User: Which surface of the bacterial vanillate O-demethylase oxidoreductase VanB does this 91-residue minibinder cover?

Target: MTSPTDRIEKKVHLRAPRERVWRAISRSAEFGTWFGMQVDGEFAPHTTLGARIVPTQVDPEVAEKQKAFDGAPFELYIEQMEPMRLFSFRWHPYTVEKQDYGTAPTTLVVFELEDADGGTLLTVSESGFDEIPLERRAKAFADNEGGWAIQTQLIARYLAHAGG

Starting binder: SAKEKLFDLLKSKKFSPEKQAEIAGFLFLNALFELVDKNPENLLKVLEALVLYKNGEIDADELVRRAKKYLKPEDQEIFEEFMKHARLKKQ

Co-folded model of the target and the binder:
Amino acid sequence: MTSPTDRIEKKVHLRAPRERVWRAISRSAEFGTWFGMQVDGEFAPHTTLGARIVPTQVDPEVAEKQKAFDGAPFELYIEQMEPMRLFSFRWHPYTVEKQDYGTAPTTLVVFELEDADGGTLLTVSESGFDEIPLERRAKAFADNEGGWAIQTQLIARYLAHAGG
Amino acid sequence: SAKEKLFDLLKSKKFSPEKQAEIAGFLFLNALFELVDKNPENLLKVLEALVLYKNGEIDADELVRRAKKYLKPEDQEIFEEFMKHARLKKQ
Repeated sequence: MTSPTDRIEKKVHLRAPRERVWRAISRSAEFGTWFGMQVDGEFAPHTTLGARIVPTQVDPEVAEKQKAFDGAPFELYIEQMEPMRLFSFRWHPYTVEKQDYGTAPTTLVVFELEDADGGTLLTVSESGFDEIPLERRAKAFADNEGGWAIQTQLIARYLAHAGG
Repeated sequence: SAKEKLFDLLKSKKFSPEKQAEIAGFLFLNALFELVDKNPENLLKVLEALVLYKNGEIDADELVRRAKKYLKPEDQEIFEEFMKHARLKKQ
């Protein structure tokens, strides 16, 4: 049994075809443009990629808030890539020192795409917060809950500008 | 003050109303870190109740009942005041 705070889920209806949304999430350069990261390489299943926070390029107010974290390193542990349907990776949902990457627990992030009403329904989820150490768990969940609320707006803005 | 910041958040209009509510929830939760004792278990219990409320699994009265027992008296007052505002807007 998982707790009520084990999983975050956000749904957003995007006015773009599923193939366009797929490119936005599956290509590391596009992903990083809206999300606010620089990824060392292209996403590929079952690979580990270094990354760092870089302010988003699609919202100046969010970018300003992200400046405090500019350059902060982290890793992405890519899992599944099913074209136009599912992209998933694991990461650490709070700041972890590099020497602890191998032992600190991760959460699973999943992006799922469906055709819907002249566009695409994107479902993003993050799960596994029950494995996060108790002293960090509430804040990790809360920060990521708010983060995903913002990120779903950022990808929508990205697609509206880039698609238009 | 924390109360002033919470009310300023409710007046923000930079995002859609739906996203403003989600961001308000995030900012309110972070403000609770300043108001709740440094007991991670207690903070997690409050967070769990907020998630259940947000999902429609418990009502506002049950949220207040569950959460306030984990808060210091001064923090209980702030939380109950905010929840009164939230209940009036939902009705």

Model: It covers a target helix running through Ala138, Phe141 and Glu145, the loop just before it, and Pro4 and Thr5 near the N-terminus. The binder's third helix supplies most of the contacts, helped by its second. All structures and effects here come from computation, not experiment.

User: Each step mutates the incumbent, the best binder so far. What do Leu29→Ile and Leu44→Ile do to the start?

Model: Computed binding stays about level, so the start remains the incumbent. In helix 3, Ile44 keeps leucine's contacts with target Thr5, Arg137 and Ala138. In helix 2, position 29 loses a faint contact with target Ala142, while binder Val36 picks up target Lys139.

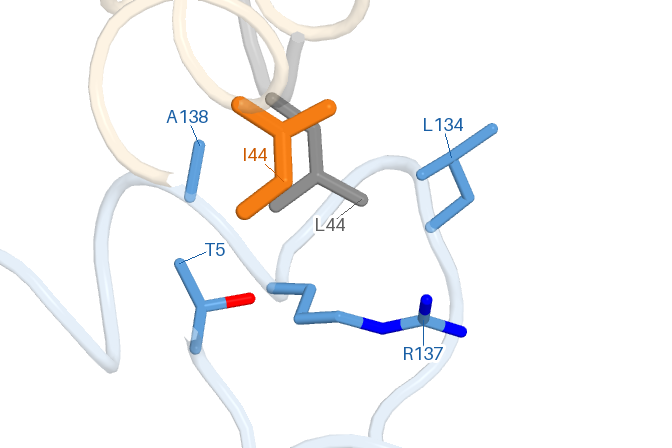
Leu44→Ile beside target Thr5, Arg137 and Ala138, with the old side chain gray, the new one orange and target residues blue. Each close-up shows one of several predicted models, with close polar atoms joined by dashes; the discussion ignores those that don't recur across predictions.

User: What about Ile23→Met with Glu48→Arg?

Model: That is a predicted loss. Binder Glu48 lies against target Pro4 and Thr5, whereas Ile23 has no stable partner, and the variant cannot be placed reliably. The longer, oppositely charged arginine is the likelier cause, though the pair does not isolate it.

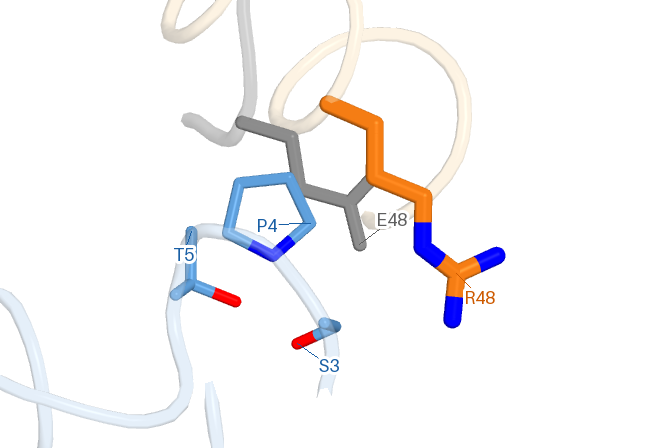
Glu48→Arg near target Ser3, Pro4 and Thr5.

User: And Leu29→Lys alone?

Model: Computed binding goes up, making this the incumbent. Leucine grazes target Ala142, and lysine holds no lasting contact, but the binder shifts and its Val36 meets target Lys139. A charged side chain may suit this mostly exposed position, although its own contacts do not explain the gain.

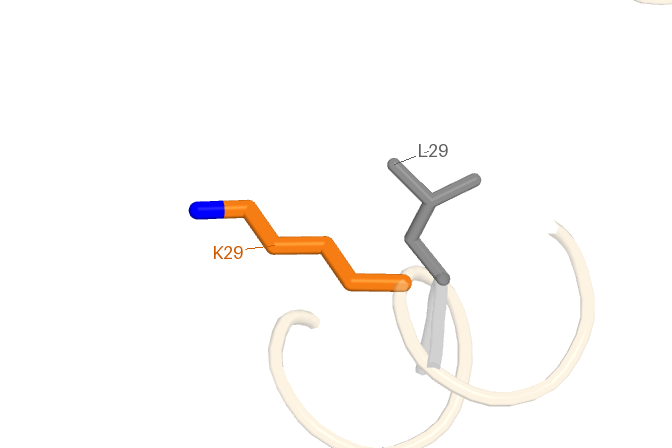
Leu29→Lys, with the old binder laid onto the new pose.

User: How does Lys90→Ile fare?

Model: The prediction hardly moves, and Lys90 stays. Neither side chain at this helix 5 position engages the target, which fits the indifference.

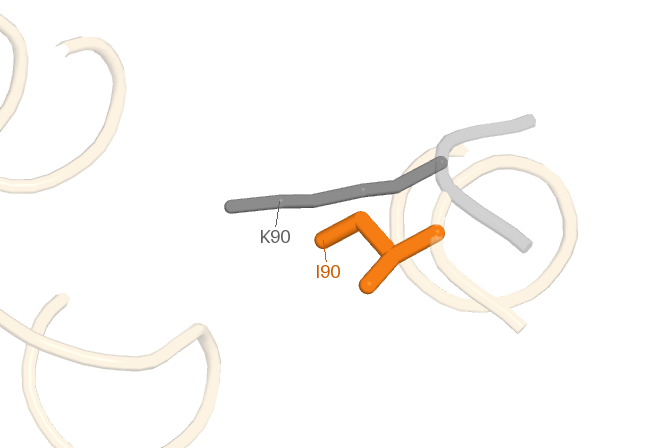
Lys90→Ile, with no target residue close enough to draw.

User: What happens with Leu44→Val and Glu48→Arg?

Model: A large predicted loss follows. Binder Leu44 rests on target Thr5, Arg137 and Ala138, and Glu48 on the N-terminal loop; with both replaced, no dependable binding arrangement emerges. Valine may reach too little and arginine may fit poorly, but their shares cannot be separated.

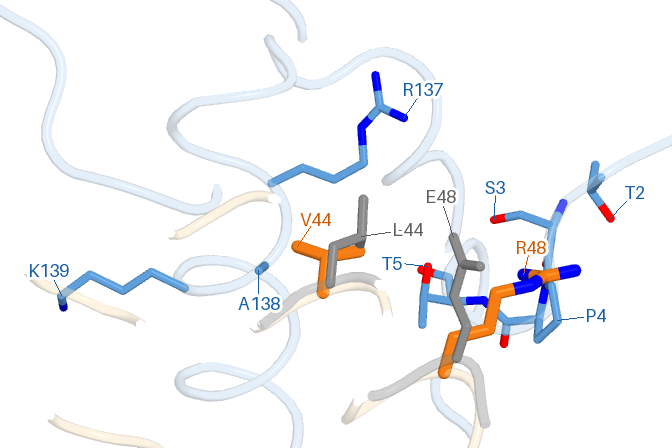
Leu44→Val and Glu48→Arg laid onto the earlier pose, near target Pro4, Thr5, Arg137 and Ala138.

User: And Pro40→Ala with Leu47→Lys?

Model: The pair is computed to be strongly unfavorable. In the incumbent, Pro40 brushes target Glu135 and Ala138, and Leu47 sits against that same alanine. The variant's placement is uncertain. Burying a lysine charge on a nonpolar patch is plausibly costly, though losing proline may also matter.

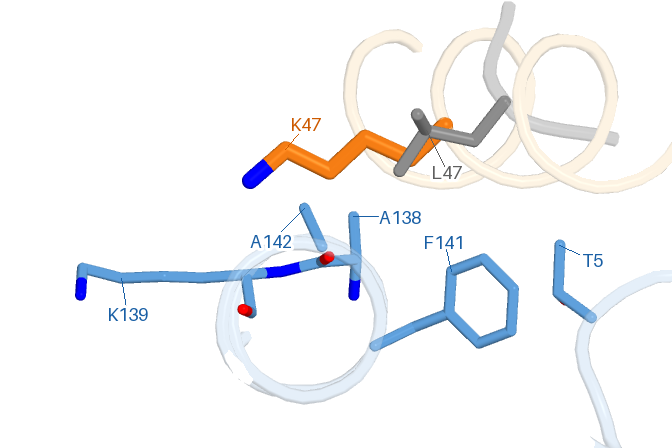
Leu47→Lys laid onto the earlier pose, facing target Ala138, Phe141 and Ala142.

User: What does Pro40→Tyr do by itself?

Model: Computed binding goes down sharply. Proline's contacts with target Glu135 and Ala138 are light, yet tyrosine leaves no convincing complex. Proline often suits the start of a helix, as here in helix 3, so its backbone shape or compactness may count more than its contacts.

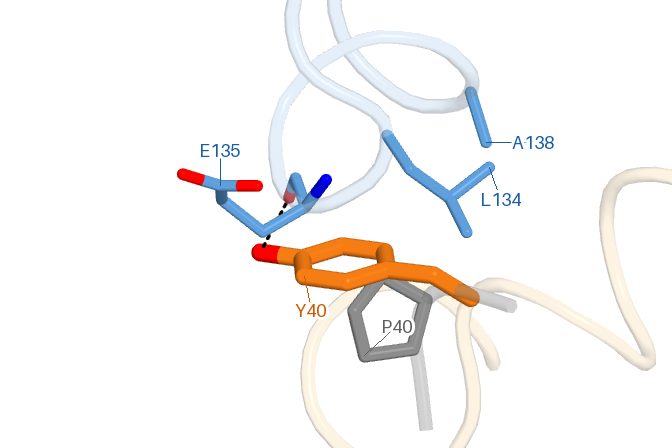
Pro40→Tyr beside target Leu134, Glu135 and Ala138.

User: How about Leu43→Glu with Leu47→Met?

Model: This step is predicted to be roughly neutral and is not kept. Binder Glu43 makes less of leucine's contact with target Ala138, while Met47 trades that alanine for target Thr5, Phe141 and Ala142. Binder Pro40 gains target Leu134, and binder Val36 loses target Lys139. These changes may offset one another, with flexible, nonpolar methionine a reasonable stand-in for leucine.

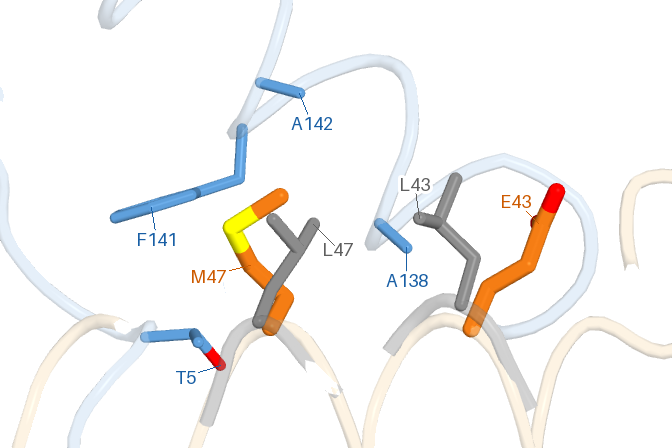
Leu43→Glu and Leu47→Met with target Thr5, Ala138, Phe141 and Ala142.

User: What comes of Glu41→Ile and Glu48→Pro?

Model: They bring a heavy predicted loss. The binder's Glu41 normally meets target Leu134 and its Glu48 meets target Pro4 and Thr5, but the variant finds no reliable position. Proline within helix 3 removes a backbone hydrogen bond and could distort it; Ile41 may contribute too.

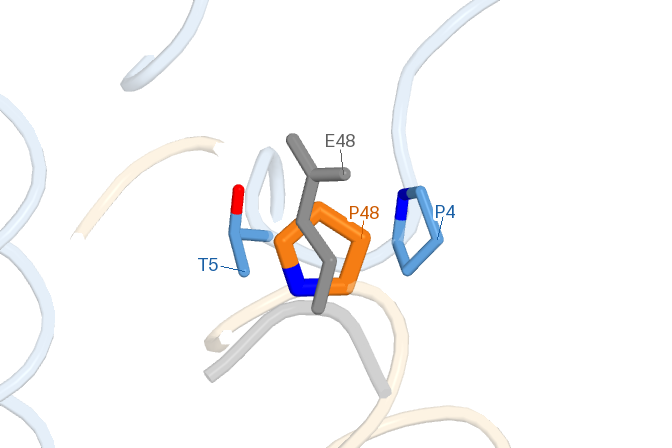
Glu48→Pro laid onto the earlier pose, beside target Pro4 and Thr5.

User: And Lys5→Ser with Glu48→Asp?

Model: Computed binding is essentially unchanged, so the incumbent stands. Binder position 5, in helix 1, has no steady contact either way. Asp48 stays against target Pro4 and Thr5 and adds hydrogen bonds to that threonine, including its backbone. Such bonds may only repay the cost of displacing water.

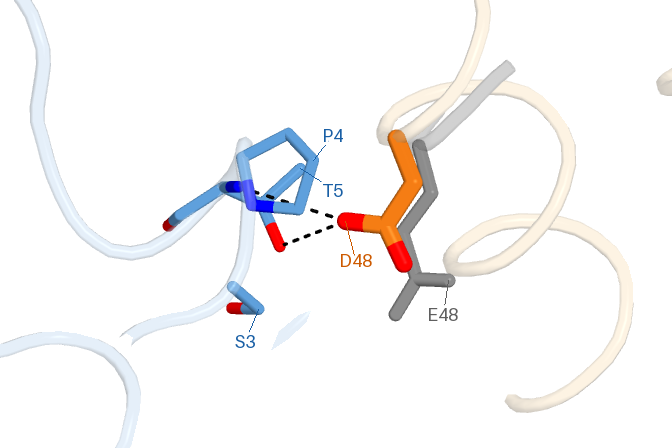
Glu48→Asp near target Ser3, Pro4 and Thr5.

User: What is the effect of Val51→Ile?

Model: It is computed to be very unfavorable. Binder Val51, in helix 3, nestles against target Pro4 and Phe141, and with just one more carbon the complex is no longer modelled confidently. That suggests a space with little room to spare.

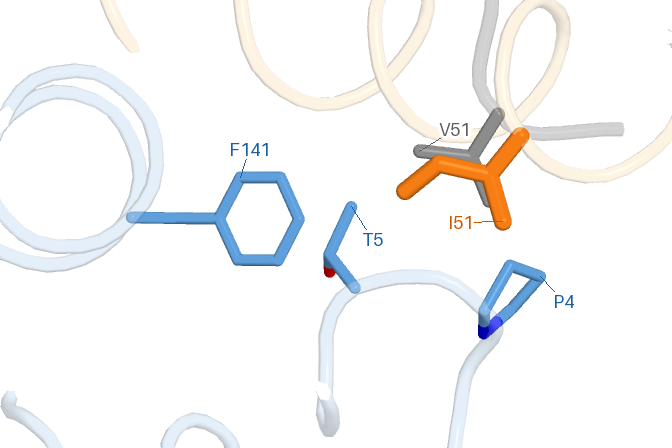
Val51→Ile with target Pro4, Thr5 and Phe141.

User: What about Glu41→Val with Val51→Tyr?

Model: Computed binding goes far down. The original side chains touch target Leu134 and the Pro4 and Phe141 pair, respectively, and their replacements give no trustworthy arrangement. A bulky tyrosine would plausibly crowd that pair, although Val41 cannot be cleared.

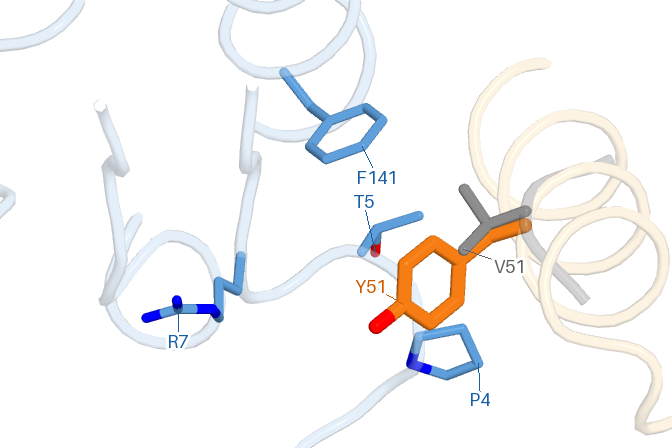
Val51→Tyr laid onto the earlier pose, near target Pro4, Thr5, Arg7 and Phe141.

User: How do Phe33→Asp and Val36→Ala fare?

Model: They give a predicted gain, and both join Lys29 in the incumbent. Going into this step, binder Phe33 has no steady partner; Asp33 lightly contacts target Lys139, and Ala36 retains valine's contact with that lysine. Swapping an idle aromatic ring on helix 2 for an acid near a positive charge may help, but neither mutation is tested alone.

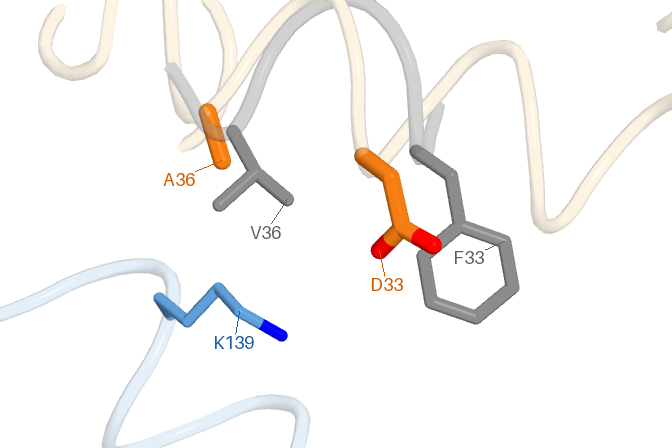
Phe33→Asp and Val36→Ala around target Lys139.

User: And Val51→Leu?

Model: The predicted loss is large. Valine's fit against target Pro4 and Phe141 gives way to an unresolved placement. Leucine is nonpolar like isoleucine but branches differently, so their shared extra bulk is the likely problem.

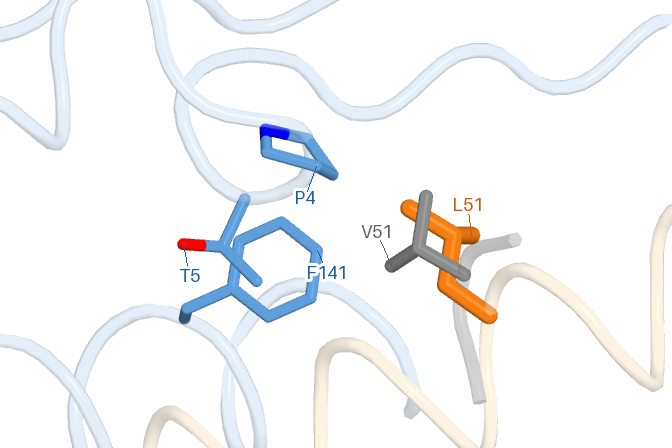
Val51→Leu with target Pro4, Thr5 and Phe141.

User: What do Leu44→Val and Leu47→Ile do together?

Model: Computed binding goes down steeply. Binder Leu44 covers target Thr5, Arg137 and Ala138, and Leu47 now spans target Ala138, Phe141 and Ala142. The variant has no well-defined position. Both replacements branch next to the backbone, which may spoil the fit or weaken the helix. Val44 appears in two large losses, but never alone.

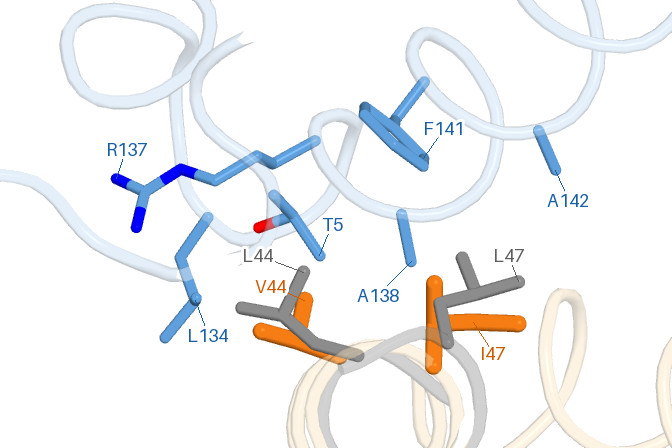
Leu44→Val and Leu47→Ile facing target Thr5, Arg137, Ala138, Phe141 and Ala142.

User: How about Asn39→Asp with Leu43→Ala?

Model: This step is computed to be favorable, and both mutations are kept. Binder loop position 39 has no stable contact before or after, and Ala43 only skims target Ala138, where leucine makes fuller contact. Elsewhere, binder Lys29 gains a salt bridge to target Asp143 and binder Pro40 reaches target Leu134, while binder Ala36 leaves target Lys139. A smaller residue at 43 may let the helices settle differently, or Asp39 may stabilize the start of helix 3.

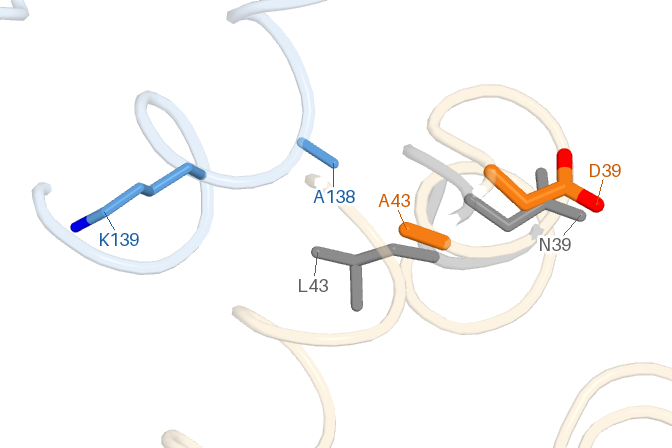
Asn39→Asp and Leu43→Ala near target Ala138 and Lys139.

User: Which design ranks highest overall?

Model: The one carrying Leu29→Lys, Phe33→Asp, Val36→Ala, Asn39→Asp and Leu43→Ala. Its predicted binding is far better than the start's, and its interface is modelled with confidence.

Final binder: SAKEKLFDLLKSKKFSPEKQAEIAGFLFKNALDELADKDPENALKVLEALVLYKNGEIDADELVRRAKKYLKPEDQEIFEEFMKHARLKKQ

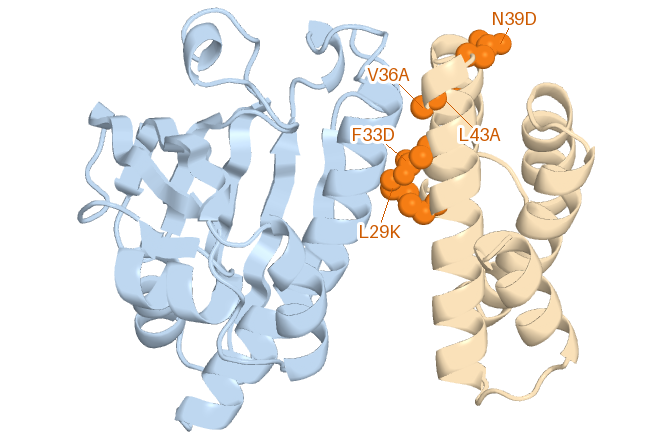
The whole final complex, with the target pale blue, the binder pale orange and side chains that differ from the start as orange spheres.

User: So what does this target want from a binder?

Model: The predictions favor a closely fitted nonpolar face on helix 3: binder Leu44 against target Arg137 and Ala138, Leu47 against target Ala138, Phe141 and Ala142, and Val51 against target Pro4 and Phe141. Isoleucine at 44 and methionine at 47 appear tolerated within their pairs. Around this core, they favor proline at 40, by target Leu134 and Glu135, and glutamate or aspartate at 48, by target Pro4 and Thr5.

Complementary charges line the edge, where binder Lys29, Asp33 and Lys54 form salt bridges with target Asp143, Lys139 and Glu145, respectively, although the first two also lie near like charges. Alanine suffices at binder positions 36 and 43.

The clearest things to avoid in the binder are side chains larger than valine at 51 and tyrosine at 40. With less certainty, because they come from paired mutations, the predictions also argue against arginine or proline at 48, lysine or isoleucine at 47, and valine at 44.